Tuning a nanobody against a DUF937 domain

The chemical problem at this site is to cover greasy and charged surfaces with the same few loops. The target, a DUF937 domain-containing protein from Pseudomonadota, presents helices rich in methionine, leucine and aromatic side chains beside a cluster of carboxylates. All structures and effects on binding here are computed, so they are plausible estimates rather than measurements.

Target sequence: MAFAPEKQQQIANFHAPLIVNVVNSLSDTSLRPGLEQVLKASAENGWENLVGAIRKVLKGQRDSSILKGLDEEDQIIIDAILKGIQNPATMPDPNQEADPSMAAPMLAQLISGASKGDTNALSMLGQMAEQMSTTQGDLARFSTLIKPLVDGERDIDKLCDKIGPTGESLIKAILEELSKLDLH

Starting nanobody: QVQLVESGGGLVQAGGSLRLSCAASGFTLSIAIVWWYRQAPGKEREWVAAIIVSRGSTWYADSVKGRFTISRDNAKNTVYLQMNSLKPEDTAVYYCNVRASLLLGPLAKYWGQGTQVTVSA

Computed backbone of the complex, before any changes:
């Protein structure tokens, strides 16, 4: 690769949730339905080449021909997946990239767009909610709040009624961003 | 609706400078990796520079290292490519490419339409 190992690792870390999901789905087939939803959405949003390569890995391919036609970032992602299959300790930590402050502006833009009839925003929110619902804890509980937020609910006491500290922090950040967007 | 608009291209003499901009609307670049690519006539598209916007980490292709600088302005939701010491070999259409991981996995990739850079001898 043309990149230093530190740079390759930073790109892999950026994609940690996907890498871990693919690798774990090889031994835990209960993860496959959720992974398929992610792959379908990704292919529809410009990542068809990467998704094709991931499907080859899921079918058992491990050779370098998988990398053919992939750009630099896609190759780094696939390489990290192949390394994670051989040695799970090399996989990036998906929790290091979960920062509520980084997600709140994106979620608020999607919620605002969906509330105004943007069907792409609504579709993306639906896909995200589906994925969150397959987890445990605050993200699963948060997934049920996406529809109320699109419908205009802004009361933090109602939104946080059954939410823990991590979810509450995300909700507060989202409400702050929405207040900016609602003013134009 | 996500839109990426490149600007700042044009005609410049060898040794000159240009600054390209990639401005985003409908999407916050702070959660993305932004790549600049270029494509000369009859050649394959190649990357030249990239930045992880949230961390500010950058890297460059060997052919432009030391001459090109990628930077960000989060307040303007814009990434820049400063191109110095331009050579005729830098003549190409330059594209910005934005790659984001949406929360919990779905990925999105957006391309701009490109801006022409022409470097005359």
């Amino acid at each position: 690769m043309a990149f230093a190992p530190e740079k390759q690792q930073q790109i892999a870390n950026f994609h940690a949730p996907l890498i871990v999901n693919v690798v774990n789905s090889l031994s835990d087939t209960s993860l496959r339905p959720g992974l398929e939803q992610v792959l379908k959405a990704s292919a529809e949003n410009g990542w068809e080449n990467l998704v094709g390569a991931i499907r080859k890995v899921l079918k058992g391919q491990r050779d370098s021909s998988i990398l053919k036609g992939l750009d630099e970032e896609d190759q780094i992602i696939i390489d990290a997946i192949l390394k994670g299959i051989q040695n799970p300790a090399t996989m990036p930590d998906p929790n290091q990239e979960a920062d509520p402050s980084m997600a709140a502006p994106m979620l608020a833009q999607l919620i605002s767009g969906a509330s105004k009839g943007d069907t792409n925003a609504l579709s993306m929110l639906g896909q995200m909610a589906e994925q969150m619902s397959t987890t445990q804890g605050d993200l699963a509980r948060f997934s049920t709040l996406i529809k109320p937020l699109v419908d205009g609910e802004r009361d933090i006491d109602k939104l946080c009624d059954k939410i823990g500290p991590t979810g509450e922090s995300l909700i507060k950040a989202i409400l702050e961003e929405l207040s900016k967007l609602d003013l134009h | 609706q996500v839109q990426l608009v490149e600007s700042g291209g044009g005609l410049v003499q060898a040794g000159g400078s240009l600054r390209l901009s990639c401005a985003a609307s409908g999407f916050t670049l702070s959660i993305a990796i932004v790549w600049w690519y270029r494509q000369a006539p009859g050649k394959e598209r190649e990357w030249v520079a990239a930045i992880i916007v949230s961390r500010g980490s950058t890297w460059y292709a060997d052919s432009v290292k030391g001459r090109f600088t990628i930077s960000r302005d989060n307040a303007k939701n814009t990434v820049y490519l400063q191109m110095n010491s331009l050579k005729p070999e830098d003549t190409a259409v330059y594209y910005c490419n934005v790659r984001a991981s949406l929360l919990l996995g779905p990925l999105a990739k957006y391309w701009g339409q490109g801006t022409q850079v022409t470097v005359s001898a």

Numbering is sequential along each chain, with no antibody scheme. A script chooses the mutations, each made on the best design so far.

The first step, histidine in place of Ala108 in CDR3, underperforms the starting design in silico. The backbone hydrogen bond to the target's Trp47 survives, and the ring adds contact with target Asn45. Contacts in CDR1 and CDR2 also rearrange, leaving no clear cause.

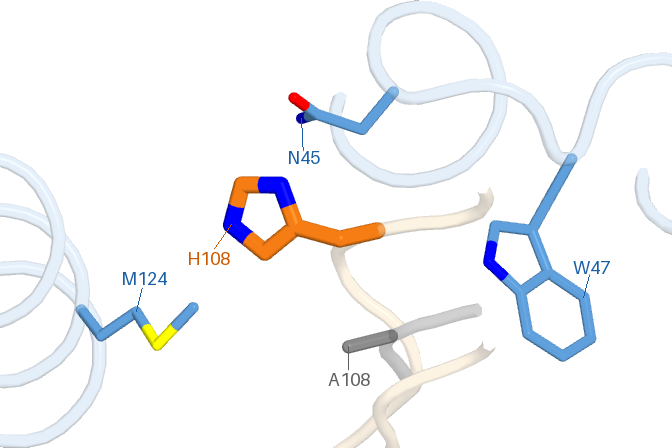
Histidine (orange) replaces Ala108 (gray), with target Asn45, Trp47 and Met124 in blue. These views use one predicted model apiece and draw its polar contacts as dashes; only those that persist from model to model count as bonds in the text.

With aspartate in place of Lys109 in CDR3, the design underperforms badly in silico. The lysine lies against target Gly46 and Trp47 and forms a salt bridge with target Asp71. The variant has no reliable pose, plausibly because the new carboxylate is repelled by the acidic cluster.

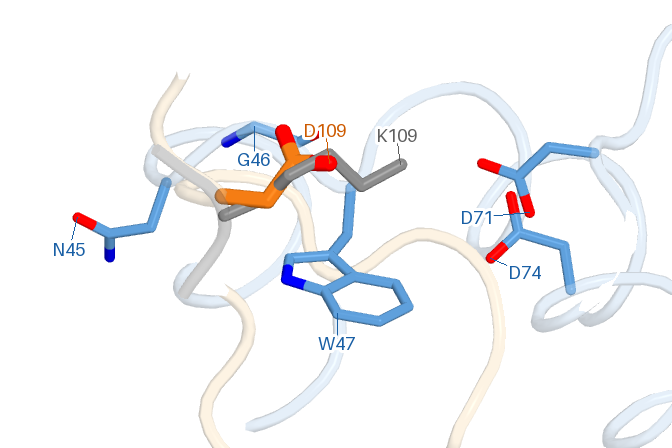
Aspartate replaces Lys109, overlaid on the earlier pose near target Gly46, Trp47, Asp71 and Asp74.

Phenylalanine in place of Leu103 in CDR3 outperforms the starting design in silico and is carried forward. Leucine touches target Ala103, Met128 and Met132, whereas the ring meets Met132 and Leu139. A broad aromatic face probably fits well among these pliable, nonpolar side chains.

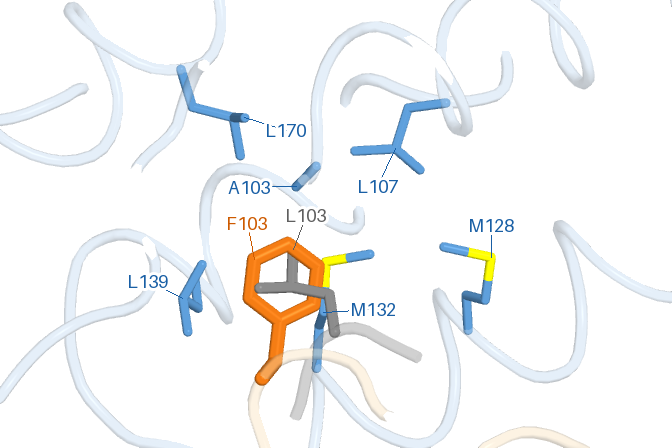
Phenylalanine replaces Leu103 near target Met128, Met132 and Leu139.

Next comes arginine in place of Ala100 in CDR3, which underperforms by a wide margin in silico. Alanine only grazes the target's Trp47, and the variant cannot be placed with confidence. A long, charged side chain may crowd the interface or disturb the loop.

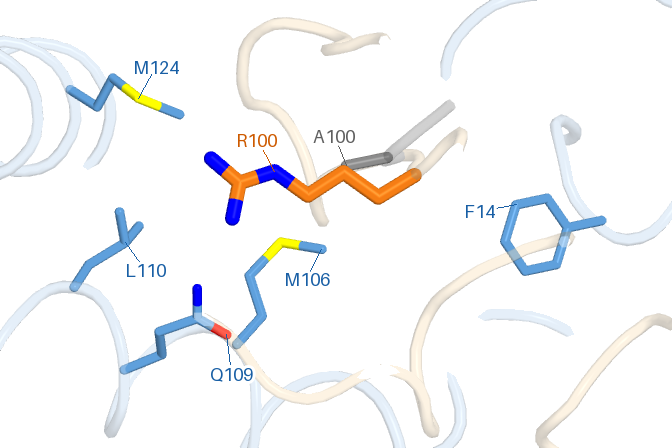
Arginine replaces Ala100, shown with target Phe14, Met106 and Met124.

Glutamine in place of Arg99 in CDR3 underperforms severely in silico. Arginine rests against target Trp47 and forms salt bridges with Asp71, Glu73 and Asp74. Glutamine can donate hydrogen bonds but cannot offset that charge, which may be why no dependable pose emerges.

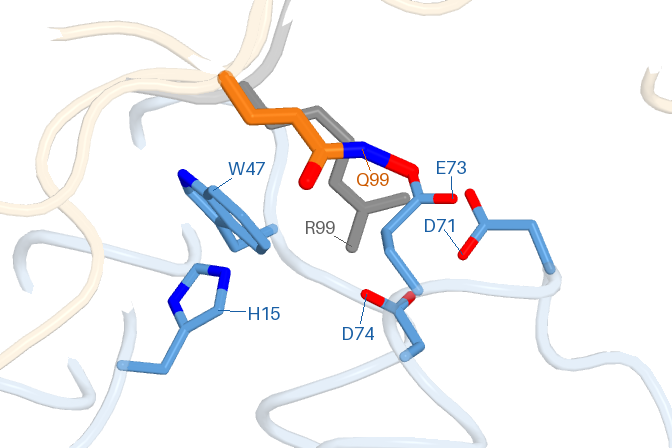
Glutamine replaces Arg99, shown with target Trp47, Asp71, Glu73 and Asp74.

Putting methionine in place of Phe103 underperforms in silico. Contact with target Leu139 remains, but Met132 is lost, and the binder's Pro106 lets go of target Ser42. Since leucine also trails phenylalanine, the ring's rigid shape seems to matter beyond hydrophobicity alone.

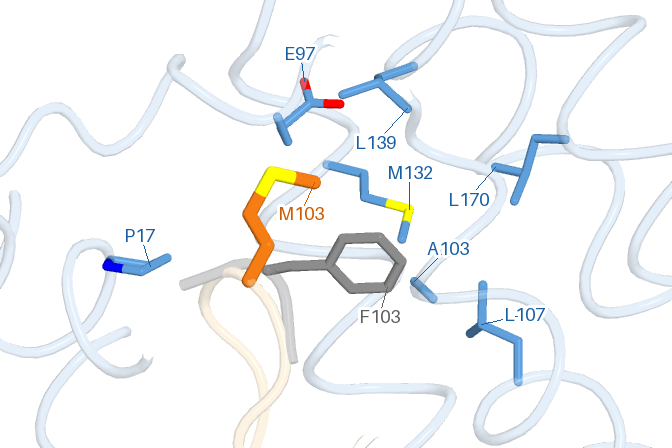
Methionine replaces Phe103 near target Met132 and Leu139.

In CDR2, lysine in place of Ser57 underperforms heavily in silico. Serine hydrogen-bonds to target Gln10, which lysine hardly reaches, and the binder's Ile52 loses its hold on the same glutamine. A short polar side chain appears better matched to this spot.

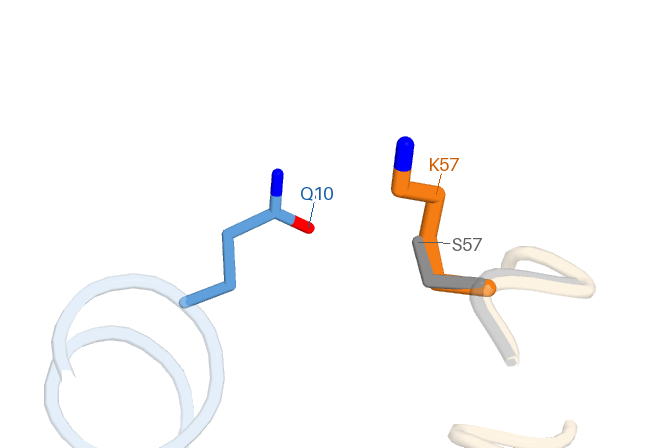
Lysine replaces Ser57 near target Gln10, with the earlier binder overlaid on the new pose.

Isoleucine in place of Pro106 in CDR3 outperforms the best design so far in silico and is kept alongside Phe103. Proline touches target Leu18, Ser42 and Trp47, while isoleucine settles against Val38 and Ala41 in a shifted pose. The binder's Leu107 takes over the backbone hydrogen bond to Ser42 and reaches target His15, and Phe103 gains target Met128. The benefit may come from a reseated loop as much as from the new side chain.

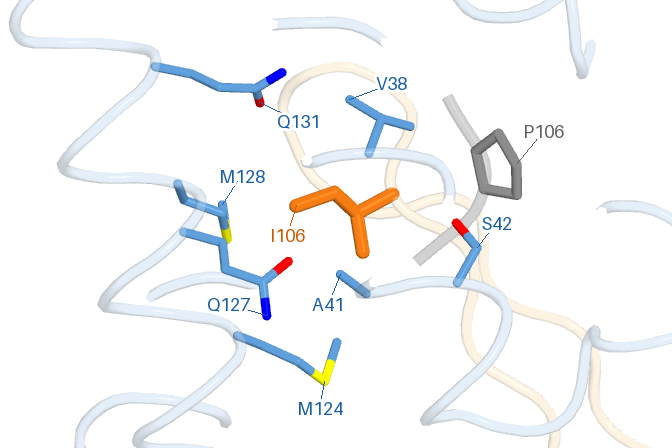
Isoleucine replaces Pro106 near target Val38, Ala41 and Ser42.

When tyrosine goes in place of Ile33 in CDR1, the design underperforms sharply in silico. Isoleucine touches target Ile11 and Phe14; tyrosine keeps Phe14 and hydrogen-bonds to His15 and Glu73. However, the binder's Trp35 loses its own bond to Glu73, and Ser57 its bond to Gln10. The larger ring seems to make its new bonds at the expense of established ones.

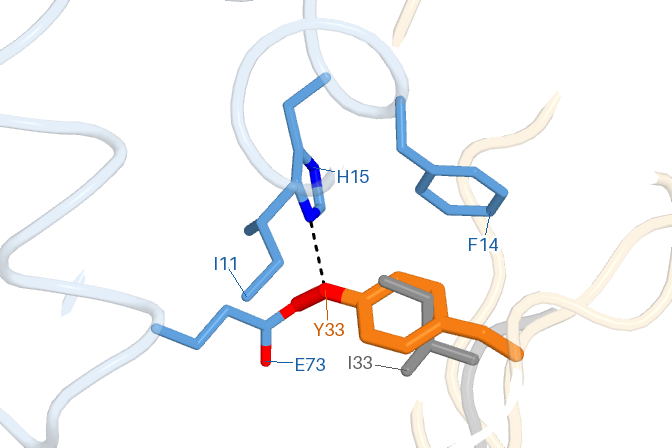
Tyrosine replaces Ile33 near target Ile11, Phe14, His15 and Glu73.

Alanine in place of the binder's Leu107 in CDR3 underperforms in silico. Leucine nestles among target His15, Leu18, Ser42 and Trp47. Alanine retains only the Trp47 contact and the backbone bond to Ser42, presumably leaving the pocket underfilled.

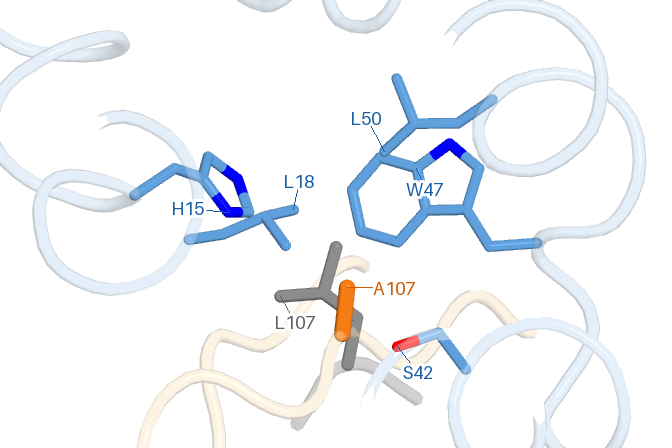
Alanine replaces Leu107 near target His15, Leu18, Ser42 and Trp47.

Phenylalanine in place of Leu107 underperforms in silico, and by a large margin. It preserves most of leucine's contacts but no longer lies snugly against target Ser42, and the binder's Ala108 loses its backbone bond to target Trp47. The ring may be too broad for the space.

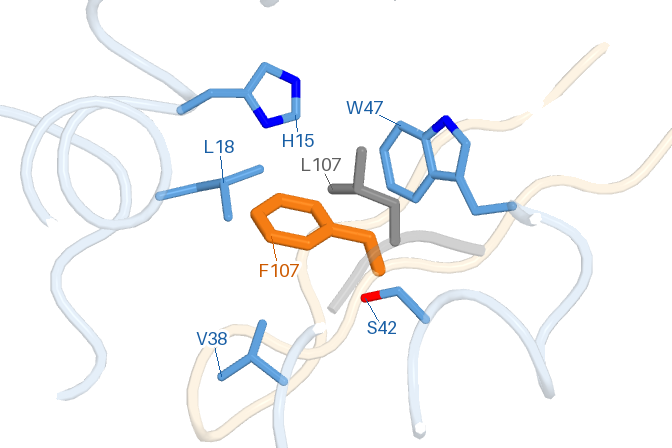
Phenylalanine replaces Leu107 near target His15, Leu18 and Trp47, with the earlier binder overlaid on the new pose.

Lysine in place of Leu107 also underperforms in silico. It keeps leucine's partners and adds a hydrogen bond to target His15, so the contacts alone do not explain the result. The likely cost is partly burying a charge in a pocket suited to hydrocarbon.

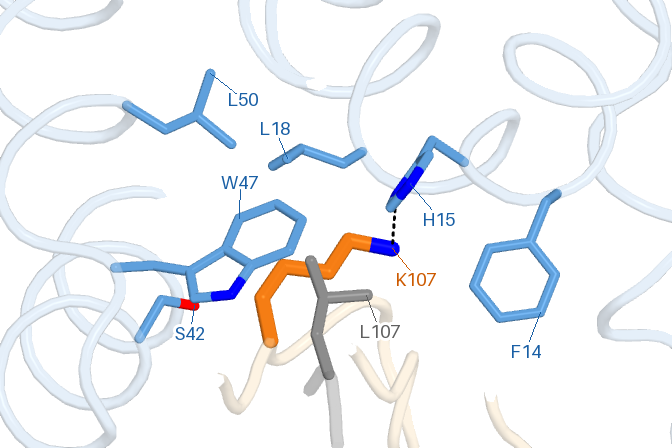
Lysine replaces Leu107 near target His15, Leu18, Ser42 and Trp47.

With tyrosine in place of Arg99, the design underperforms drastically in silico. The salt bridges to target Asp71 and Glu73 are forfeited, and the pose becomes uncertain. Neither a neutral amide nor an aromatic ring substitutes for arginine, which points to its charge.

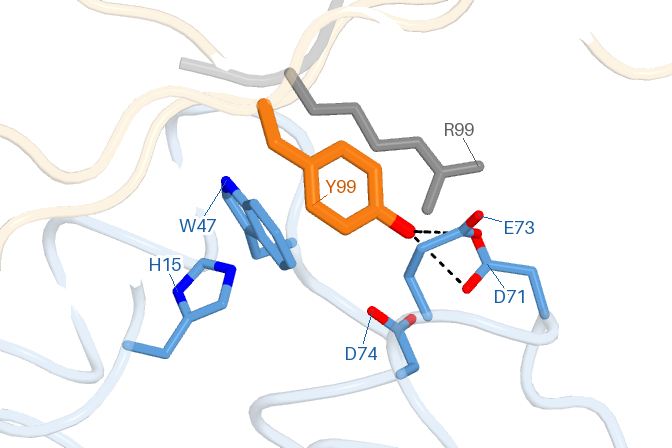
Tyrosine replaces Arg99, shown with target Trp47, Asp71 and Glu73.

Asparagine in place of Lys109 roughly matches the best design so far in silico and is not adopted. It gives up the salt bridge to target Asp71 but keeps the backbone bond to Asn45 and the contacts with Gly46 and Trp47, adding a hydrogen bond to the Gly46 backbone. The positive charge thus looks dispensable, suggesting that aspartate's trouble lies in its negative charge.

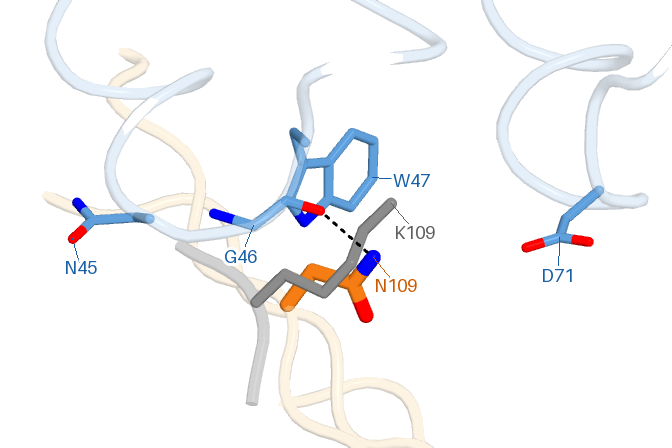
Asparagine replaces Lys109 near target Asn45, Gly46, Trp47 and Asp71.

Valine in place of Ala108 outperforms the best design so far in silico and is retained. It keeps the backbone bond to target Trp47 and adds contact with Asn45, although the binder's Ile33 and Trp35 shed some contacts. Histidine reaches Asn45 too, so that contact cannot be the whole explanation. Valine's compact, branched shape may steady an extended backbone.

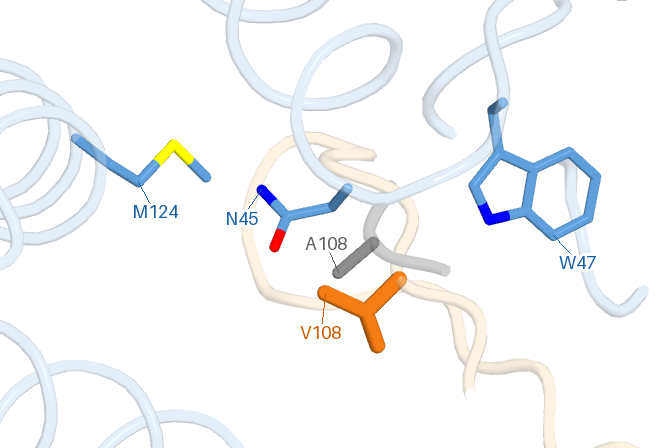
Valine replaces Ala108 near target Asn45 and Trp47.

The best design overall carries Phe103, Ile106 and Val108. It far outperforms the starting nanobody in silico, and its interface is predicted with confidence.

Final nanobody: QVQLVESGGGLVQAGGSLRLSCAASGFTLSIAIVWWYRQAPGKEREWVAAIIVSRGSTWYADSVKGRFTISRDNAKNTVYLQMNSLKPEDTAVYYCNVRASLFLGILVKYWGQGTQVTVSA

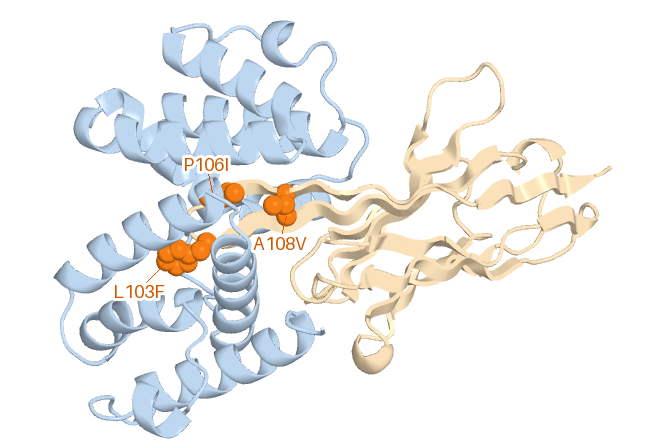
The final complex, with the target pale blue, the nanobody pale orange and the mutated side chains as orange spheres.

The predictions favor a binder whose CDR3 pairs a positive anchor with closely fitted nonpolar side chains. Arg99 meets the target's Asp71 and Glu73, and Leu107 fills the pocket formed by target His15, Leu18, Ser42 and Trp47. Position 103 prefers an aromatic ring, which ends up against target Met124 and Met128. Branched aliphatic residues suit position 106, beside target Val38 and Ala41, and position 108, beside target Asn45. Position 109 accepts lysine or asparagine. Outside CDR3, the models favor Ile33 against target Phe14 and a small hydrogen-bonding serine at 57 facing target Gln10.

They disfavor a neutral residue at 99, an acid at 109, long cations at 57 and 100, bulky rings at 33 and 108, and anything at 107 that is charged or far from leucine's size.